The binder covers a largely helical face of a DUF982 domain-containing protein from the Rhizobium/Agrobacterium group, along with neighbouring loops and the start of the chain. It is a nanobody, numbered sequentially rather than by an antibody scheme. All structures and effects on binding are computed predictions, not measurements.

Target sequence: MMVIDTTFKPVWPVPVRIKTAAGSSAHVRGPEDALQCMAHSWPTKQGTEFESAWLSCMRMLKRQARCDDAREAFVTAALKANVLVL

Starting binder: QVQLVESGGGLVQPGGSLRLSCAASGFTFSDYIMNWYRQVPGQGLEWVTSIFPSGGTYYADSVKGRFTVSRDNPKSTVSLQMNSLKPEDTGVYYCMAMDMRDLGQMHWGQGTQVTVSS

The two are predicted to dock like this:
Amino acid sequence: MMVIDTTFKPVWPVPVRIKTAAGSSAHVRGPEDALQCMAHSWPTKQGTEFESAWLSCMRMLKRQARCDDAREAFVTAALKANVLVL
Amino acid sequence: QVQLVESGGGLVQPGGSLRLSCAASGFTFSDYIMNWYRQVPGQGLEWVTSIFPSGGTYYADSVKGRFTVSRDNPKSTVSLQMNSLKPEDTGVYYCMAMDMRDLGQMHWGQGTQVTVSS
């Protein structure tokens, strides 16, 4: 059973840029993009920053977290994982 | 076939305690994020707590310091110890299992009723 509301696709005011496995960069536009990157492209799926970013993004998709908090948590996780592009 | 069965709900007075359990089968339990949600009367489904495969635990602000989540991977169970219960904790508590590799697969139990009332 899928619980994610596929009609609710929030975006962050400013995309977050991350390195991809192919050596280029990608724009992460919101929590759905962030979860896809964390699920499929992250170097290590563990640690407090990763887990907090995952939860914040999931909660934002369920309208139970603030956009700013989810974006900040994702940026923190991307920095820790050395995939953030400034 | 994935199955989650919650138990341990009931009627308790304010300030009391309850311990909920969720028995899981049909998947590799140790690889999943285990979660508790609650349906509070007049509100939507509210996240309560999560426990990651790493053992990391996370709590909603409204329950921090009062609730403790734990998991027993050999027994495929997750538990929620609820102390200092308040009337606003009343609701149906659901166990949910999620694999970080498959965002479209969230598995839910049937729920167990918790009622905090004089």
């Amino acid at each position: 059973m899928m619980v994610i509301d596929t009609t609710f696709k929030p975006v962050w005011p400013v995309p977050v840029r991350i390195k991809t496995a192919a050596g280029s960069s990608a724009h992460v536009r919101g929590p759905e993009d962030a979860l896809q990157c964390m699920a499929h492209s992250w170097p290590t799926k563990q640690g407090t920053e990763f887990e907090s970013a995952w939860l914040s993004c999931m909660r934002m998709l369920k309208r139970q977290a603030r956009c700013d908090d989810a974006r900040e948590a994702f940026v923190t996780a991307a920095l820790k994982a050395n995939v953030l592009v400034l | 076939q994935v199955q989650l069965v919650e138990s341990g709900g009931g009627l308790v007075q304010p300030g009391g305690s309850l311990r909920l359990s969720c028995a899981a089968s049909g998947f590799t339990f140790s690889d999943y994020i285990m979660n508790w949600y609650r349906q509070v009367p007049g509100q939507g489904l509210e996240w309560v707590t999560s426990i990651f495969p790493s053992g990391g635990t996370y709590y909603a602000d409204s329950v921090k310091g009062r609730f403790t989540v734990s998991r027993d991977n050999p027994k495929s169970t997750v538990s929620l110890q609820m102390n200092s219960l308040k009337p606003e904790d009343t609701g149906v508590y659901y166990c949910m299992a999620m694999d970080m590799r498959d965002l479209g697969q969230m598995h839910w139990g049937q729920g167990t009723q918790v009622t905090v009332s004089s």

Each mutant is compared with the parent, the best design up to that point. The first carries Y58K. The binder's Tyr58, in CDR2, hydrogen-bonds to the target's Glu51 and lies against both it and Leu55. As for this edit, the binder is predicted to end up binding far worse, with no reliable placement on the target. Lysine complements glutamate in charge, but probably cannot replace a ring that covers the surface while positioning a hydroxyl.

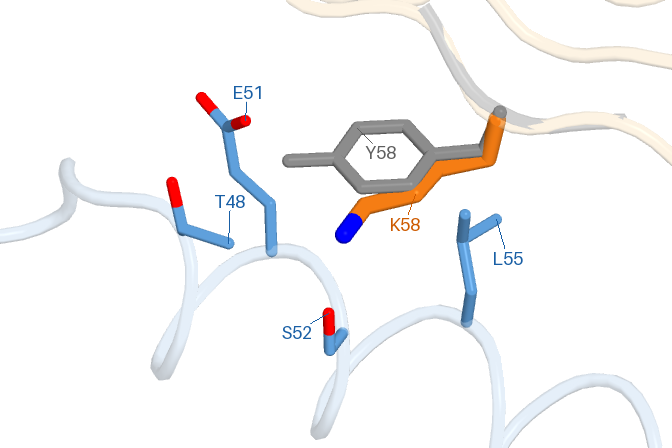
Y58K overlaid on the parent's pose near the target's Glu51 and Leu55, with the old side chain gray, the new one orange and target residues blue. Each close-up shows one of several predicted models, with close polar atoms joined by dashes; some don't hold up in repeat predictions, and the text doesn't count them.

Next is S50F+F52K+M106I. In CDR2, Ser50 touches the target's Leu55, and Phe52 rests on its Glu51, Trp54 and Leu55. Met106, in CDR3, meets the target's Val3 and Ile4. Relative to the parent, these edits make a much poorer predicted binder. The pose is uncertain, and no single edit can be blamed.

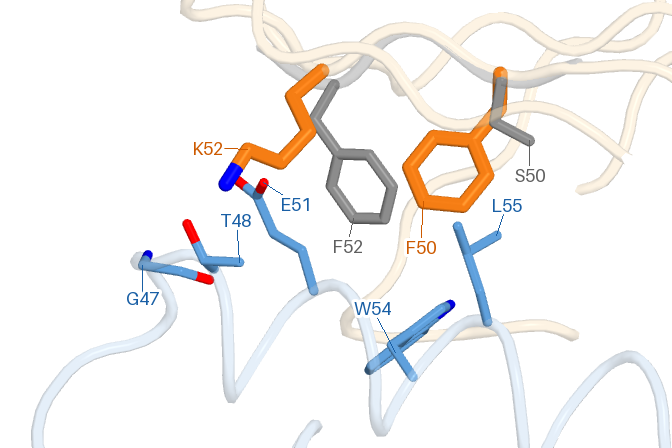
F52K and S50F superimposed on the parent's pose, by the target's Glu51, Trp54 and Leu55.

I33L+F52R+G104Y touches every CDR. Ile33, in CDR1, leans on the target's Trp54, Phe52 sits as above, and Gly104, in CDR3, has no lasting contact. With these edits, computed binding comes out far weaker than the parent's. No dependable complex emerges. Putting a charge in place of the Phe52 ring is a possible cause, though the other edits may contribute.

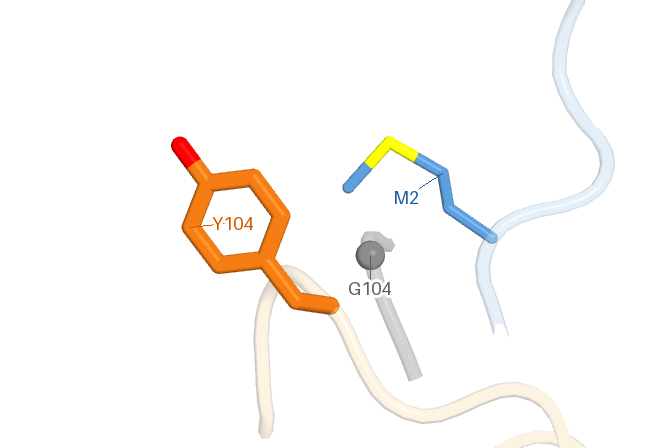
G104Y overlaid on the parent's pose, with the target's Met2.

F52V alone replaces the ring that spans the target's Glu51, Trp54 and Leu55. The binder carrying it is predicted to underperform the parent badly and has no well-defined pose. Valine is still hydrophobic, so the position seems to need the reach or flat face of phenylalanine too.

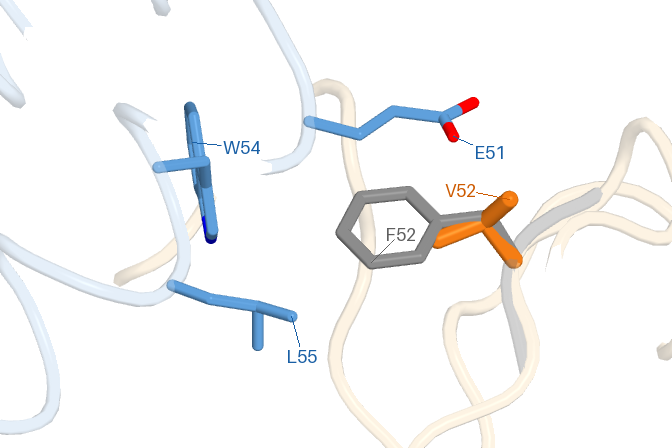
F52V set onto the parent's pose beside the target's Glu51, Trp54 and Leu55.

F52H+S54P+L103D changes that ring again, together with CDR2's Ser54, which hydrogen-bonds to the target's Glu51, and CDR3's Leu103, which contacts the target's Leu35, Gln36 and Trp54. As a variant of the parent, this is expected to be a far weaker binder. Its placement is unresolved. Each edit could hurt: histidine is more polar, proline lacks the hydroxyl, and aspartate brings charge to a mostly nonpolar patch.

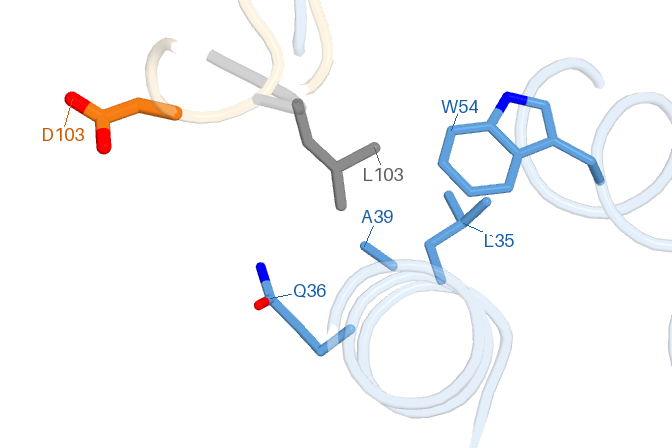
L103D overlaid on the parent's pose among the target's Leu35, Gln36, Ala39 and Trp54.

S50V alters the small residue against the target's Leu55. After this edit, the binder is predicted to bind much more loosely, and it finds no convincing position. Valine might seem a natural partner for leucine, but there may be no room for anything bulkier than serine, which would also fit the earlier mutant with phenylalanine here.

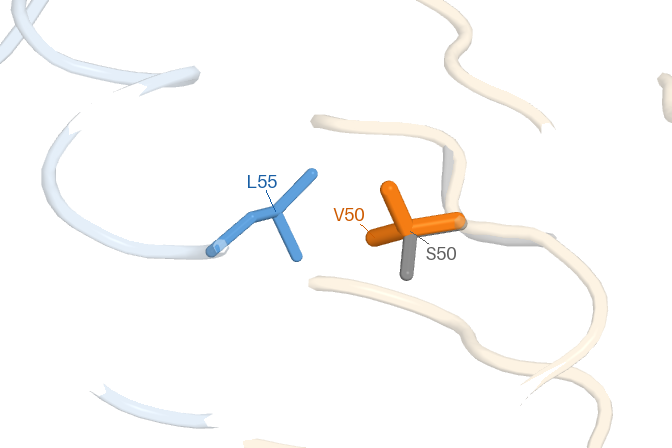
S50V superimposed on the parent's pose next to the target's Leu55.

L103P replaces the CDR3 leucine lying on the target's Leu35, Gln36 and Trp54. Here the binder ends up with far better predicted binding, and the mutant becomes the parent. Pro103 keeps those neighbours and adds the target's Ala39, while the target's Lys62 trades contact with the binder's Tyr37 for Met106. Proline's compact ring probably fits this patch closely and may also stiffen the loop.

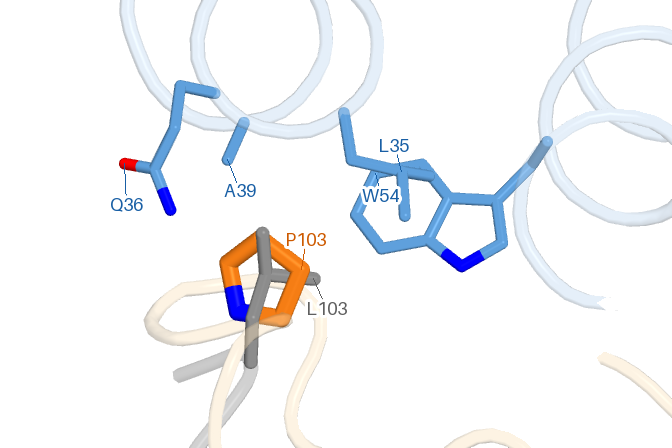
L103P with the target's Leu35, Gln36, Ala39 and Trp54.

G56R+M98D+R101D follows. Gly56, in CDR2, only grazes the target's Glu51. In CDR3, Met98 rests on the target's Trp54 and Met58, and Arg101 just brushes its Ala39 and His40. Relative to the parent, the edits make a better predicted binder, and all are carried forward. Arg56 lies along the target's Gly47 and Thr48 and forms a salt bridge with Glu51. Asp98 touches and hydrogen-bonds to the target's Trp54, and Asp101 pairs with its Lys45. The binder's Met100 gains a backbone hydrogen bond to that lysine and leaves the target's Phe50. Better polar pairing plausibly explains the gain, but this mutant cannot apportion it.

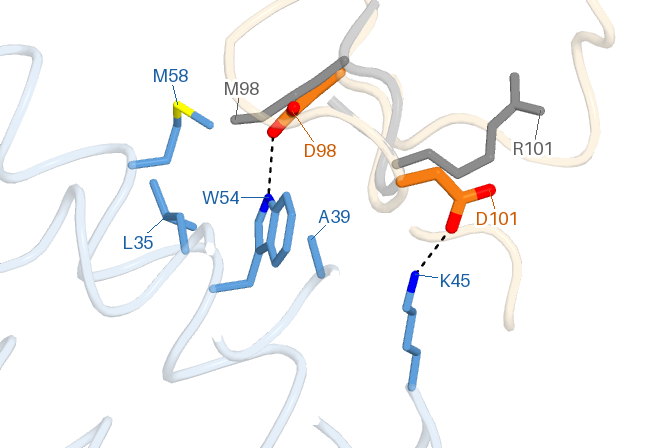
M98D and R101D near the target's Lys45, Trp54 and Met58.

M100L edits the CDR3 methionine that contacts the target's Trp54 and bonds through its backbone to Lys45. With leucine, modelled binding comes out about equal, so the parent stays. Leu100 keeps these interactions and also reaches the target's Phe50. Either hydrophobic side chain seems adequate, and an extra contact need not bring a gain.

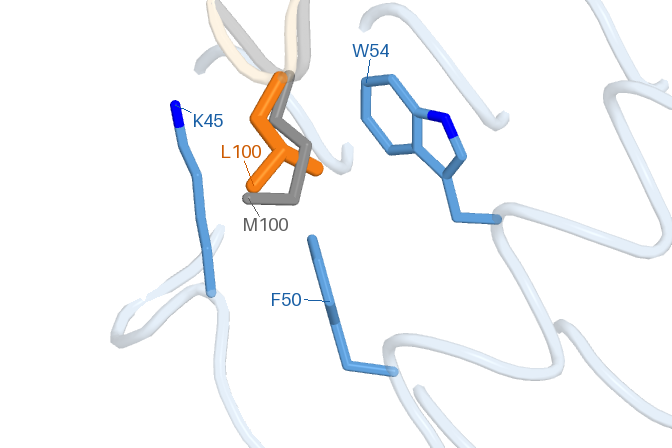
M100L beside the target's Lys45, Phe50 and Trp54.

M106E changes a CDR3 residue that now lies against the target's Met58 and Lys62. The binder carrying it outperforms the parent in predicted binding and takes its place. Glu106 still touches the methionine and forms a salt bridge with the lysine, which the binder's framework Trp108 now contacts too. Glutamate likely suits the spot by keeping some nonpolar contact while adding a complementary charge.

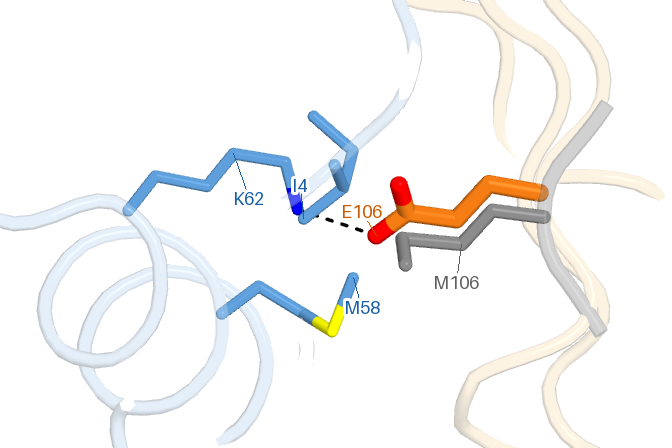
M106E with the target's Ile4, Met58 and Lys62.

Y58N revisits the tyrosine that hydrogen-bonds to the target's Glu51 and covers it and Leu55. As a variant of the parent, it is a weaker predicted binder and is dropped. Asn58 reaches only the leucine, although the binder's Arg56 now lies against the glutamate. As with lysine earlier, polarity alone apparently cannot substitute for tyrosine's ring and hydroxyl.

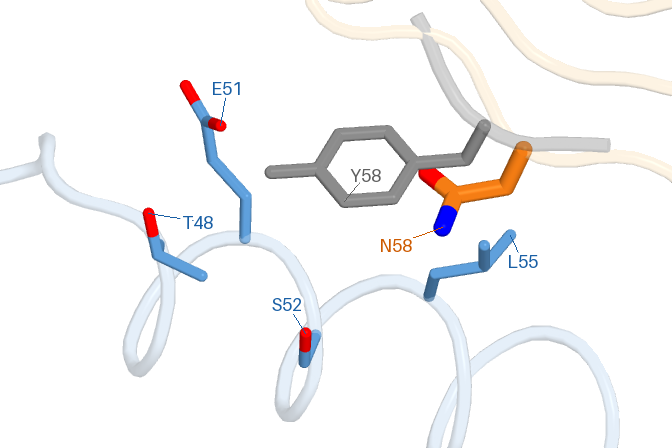
Y58N near the target's Thr48, Glu51, Ser52 and Leu55.

Y58H+P103K+E106I alters the same tyrosine, the proline on the target's Leu35, Gln36, Ala39 and Trp54, and the glutamate by its Met58 and Lys62. After these edits, the binder is expected to bind far more loosely. His58 keeps the hydrogen bond and the leucine contact, but Lys103 only skims the target's Gln36, and Ile106 meets its Ile4 instead. The binder's Asp101 loses its salt bridge, and Trp108 leaves the target's Met2 and Ile4. These shifts suggest that CDR3 is unseated, though the edits cannot be separated.

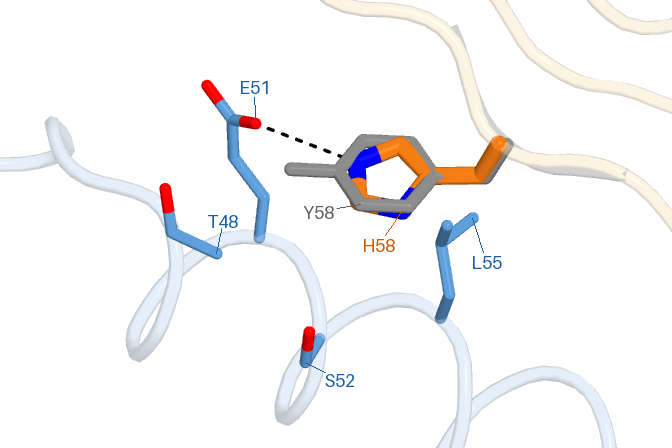
Y58H beside the target's Thr48, Glu51, Ser52 and Leu55.

I33L+Y58M+P103L combines a change to the isoleucine on the target's Trp54 with changes to that same tyrosine and proline. The binder ends up binding far worse in the prediction. Leu33 moves to the target's Met58, the binder's new methionine touches only the target's Leu55, and Leu103 meets the target's Glu32, Leu35 and Gln36 but not Ala39 or Trp54. The binder's Arg56 finds new hydrogen bonds, while Met100 loses its backbone bond. Looser packing around the target's tryptophan and glutamate is a plausible shared cause.

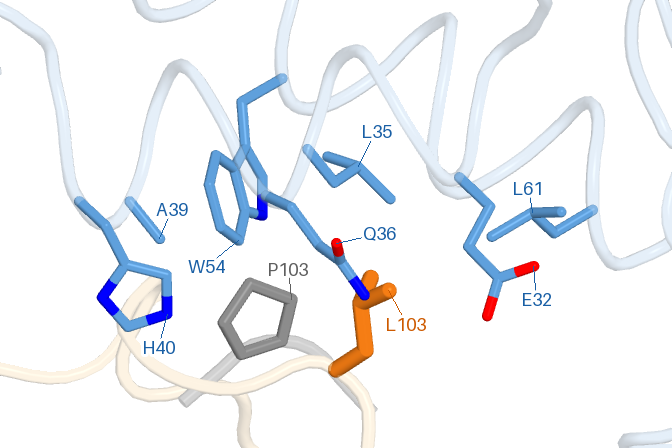
P103L amid the target's Glu32, Leu35, Gln36, Ala39 and Trp54.

R56G removes the arginine that runs along the target's Gly47 and Thr48 and pairs with Glu51. Relative to the parent, it makes a roughly equivalent predicted binder and is not kept. Gly56 hardly reaches the glutamate, so the salt bridge appears dispensable. The earlier three-edit gain therefore probably came from Asp98, Asp101 or both.

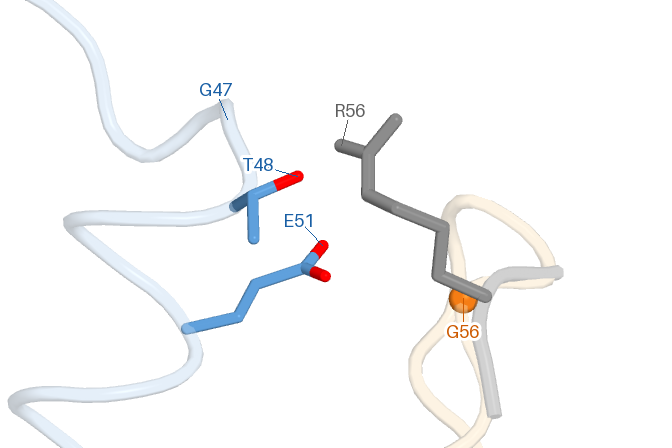
R56G by the target's Gly47, Thr48 and Glu51.

F52K now comes alone, replacing a ring that in this parent rests on the target's Glu51 and Leu55. With it, predicted binding comes out far weaker, and no trustworthy pose remains. As at position 58, a positive charge near the glutamate seems unable to make up for lost aromatic packing.

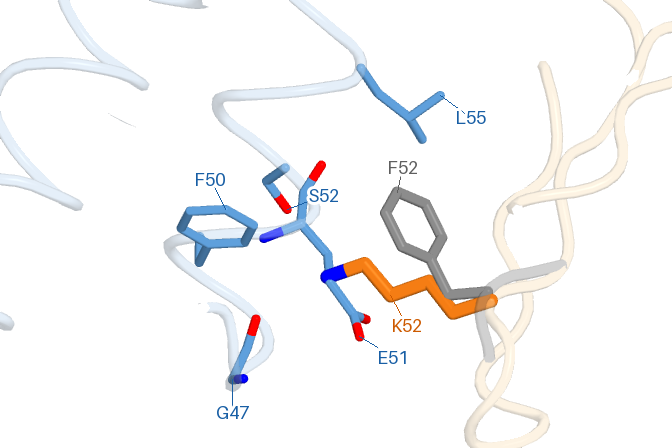
F52K overlaid on the parent's pose near the target's Phe50, Glu51 and Leu55.

R56S shortens the arginine contacting the target's Gly47, Thr48 and Glu51. The binder carrying it matches the parent in computed binding, and the parent is retained. Ser56 hydrogen-bonds to the glutamate. Arginine, glycine and serine all fare alike, which suggests a tolerant edge position.

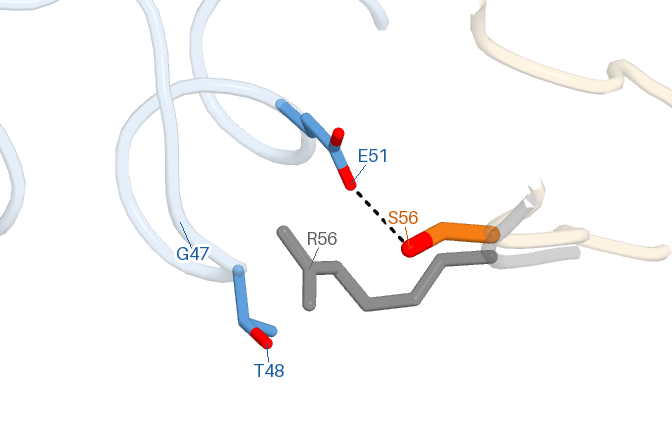
R56S with the target's Gly47, Thr48 and Glu51.

The best design overall carries G56R+M98D+R101D+L103P+M106E. It has a confidently modelled interface and is predicted to bind far better than the starting nanobody.

Final binder: QVQLVESGGGLVQPGGSLRLSCAASGFTFSDYIMNWYRQVPGQGLEWVTSIFPSGRTYYADSVKGRFTVSRDNPKSTVSLQMNSLKPEDTGVYYCMADDMDDPGQEHWGQGTQVTVSS

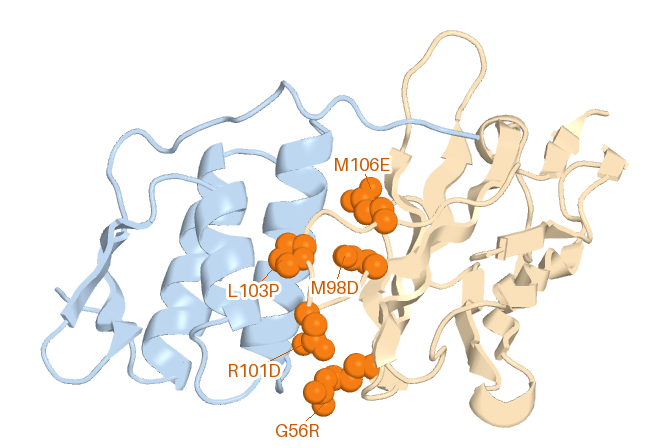
The final complex, with the target pale blue, the binder pale orange and side chains that differ from the start as orange spheres.

The predictions favor a binder that covers the target's Glu51 and Leu55 with the aromatic rings of Phe52 and Tyr58, keeps the small Ser50 beside them, and seats Pro103 against the target's Leu35, Ala39 and Trp54. They also favor acidic CDR3 residues: Glu106 facing the target's Lys62 and, supported only as a pair, Asp98 at its Trp54 and Asp101 at its Lys45. The binder's Ile33 and Ser54 change only in poorly faring combinations, so keeping them is the cautious choice. Position 56 is permissive, and position 100 accepts methionine or leucine. The predictions argue against adding bulk at position 50, shrinking either CDR2 ring, or trading those rings for positive charges aimed at the target's glutamate.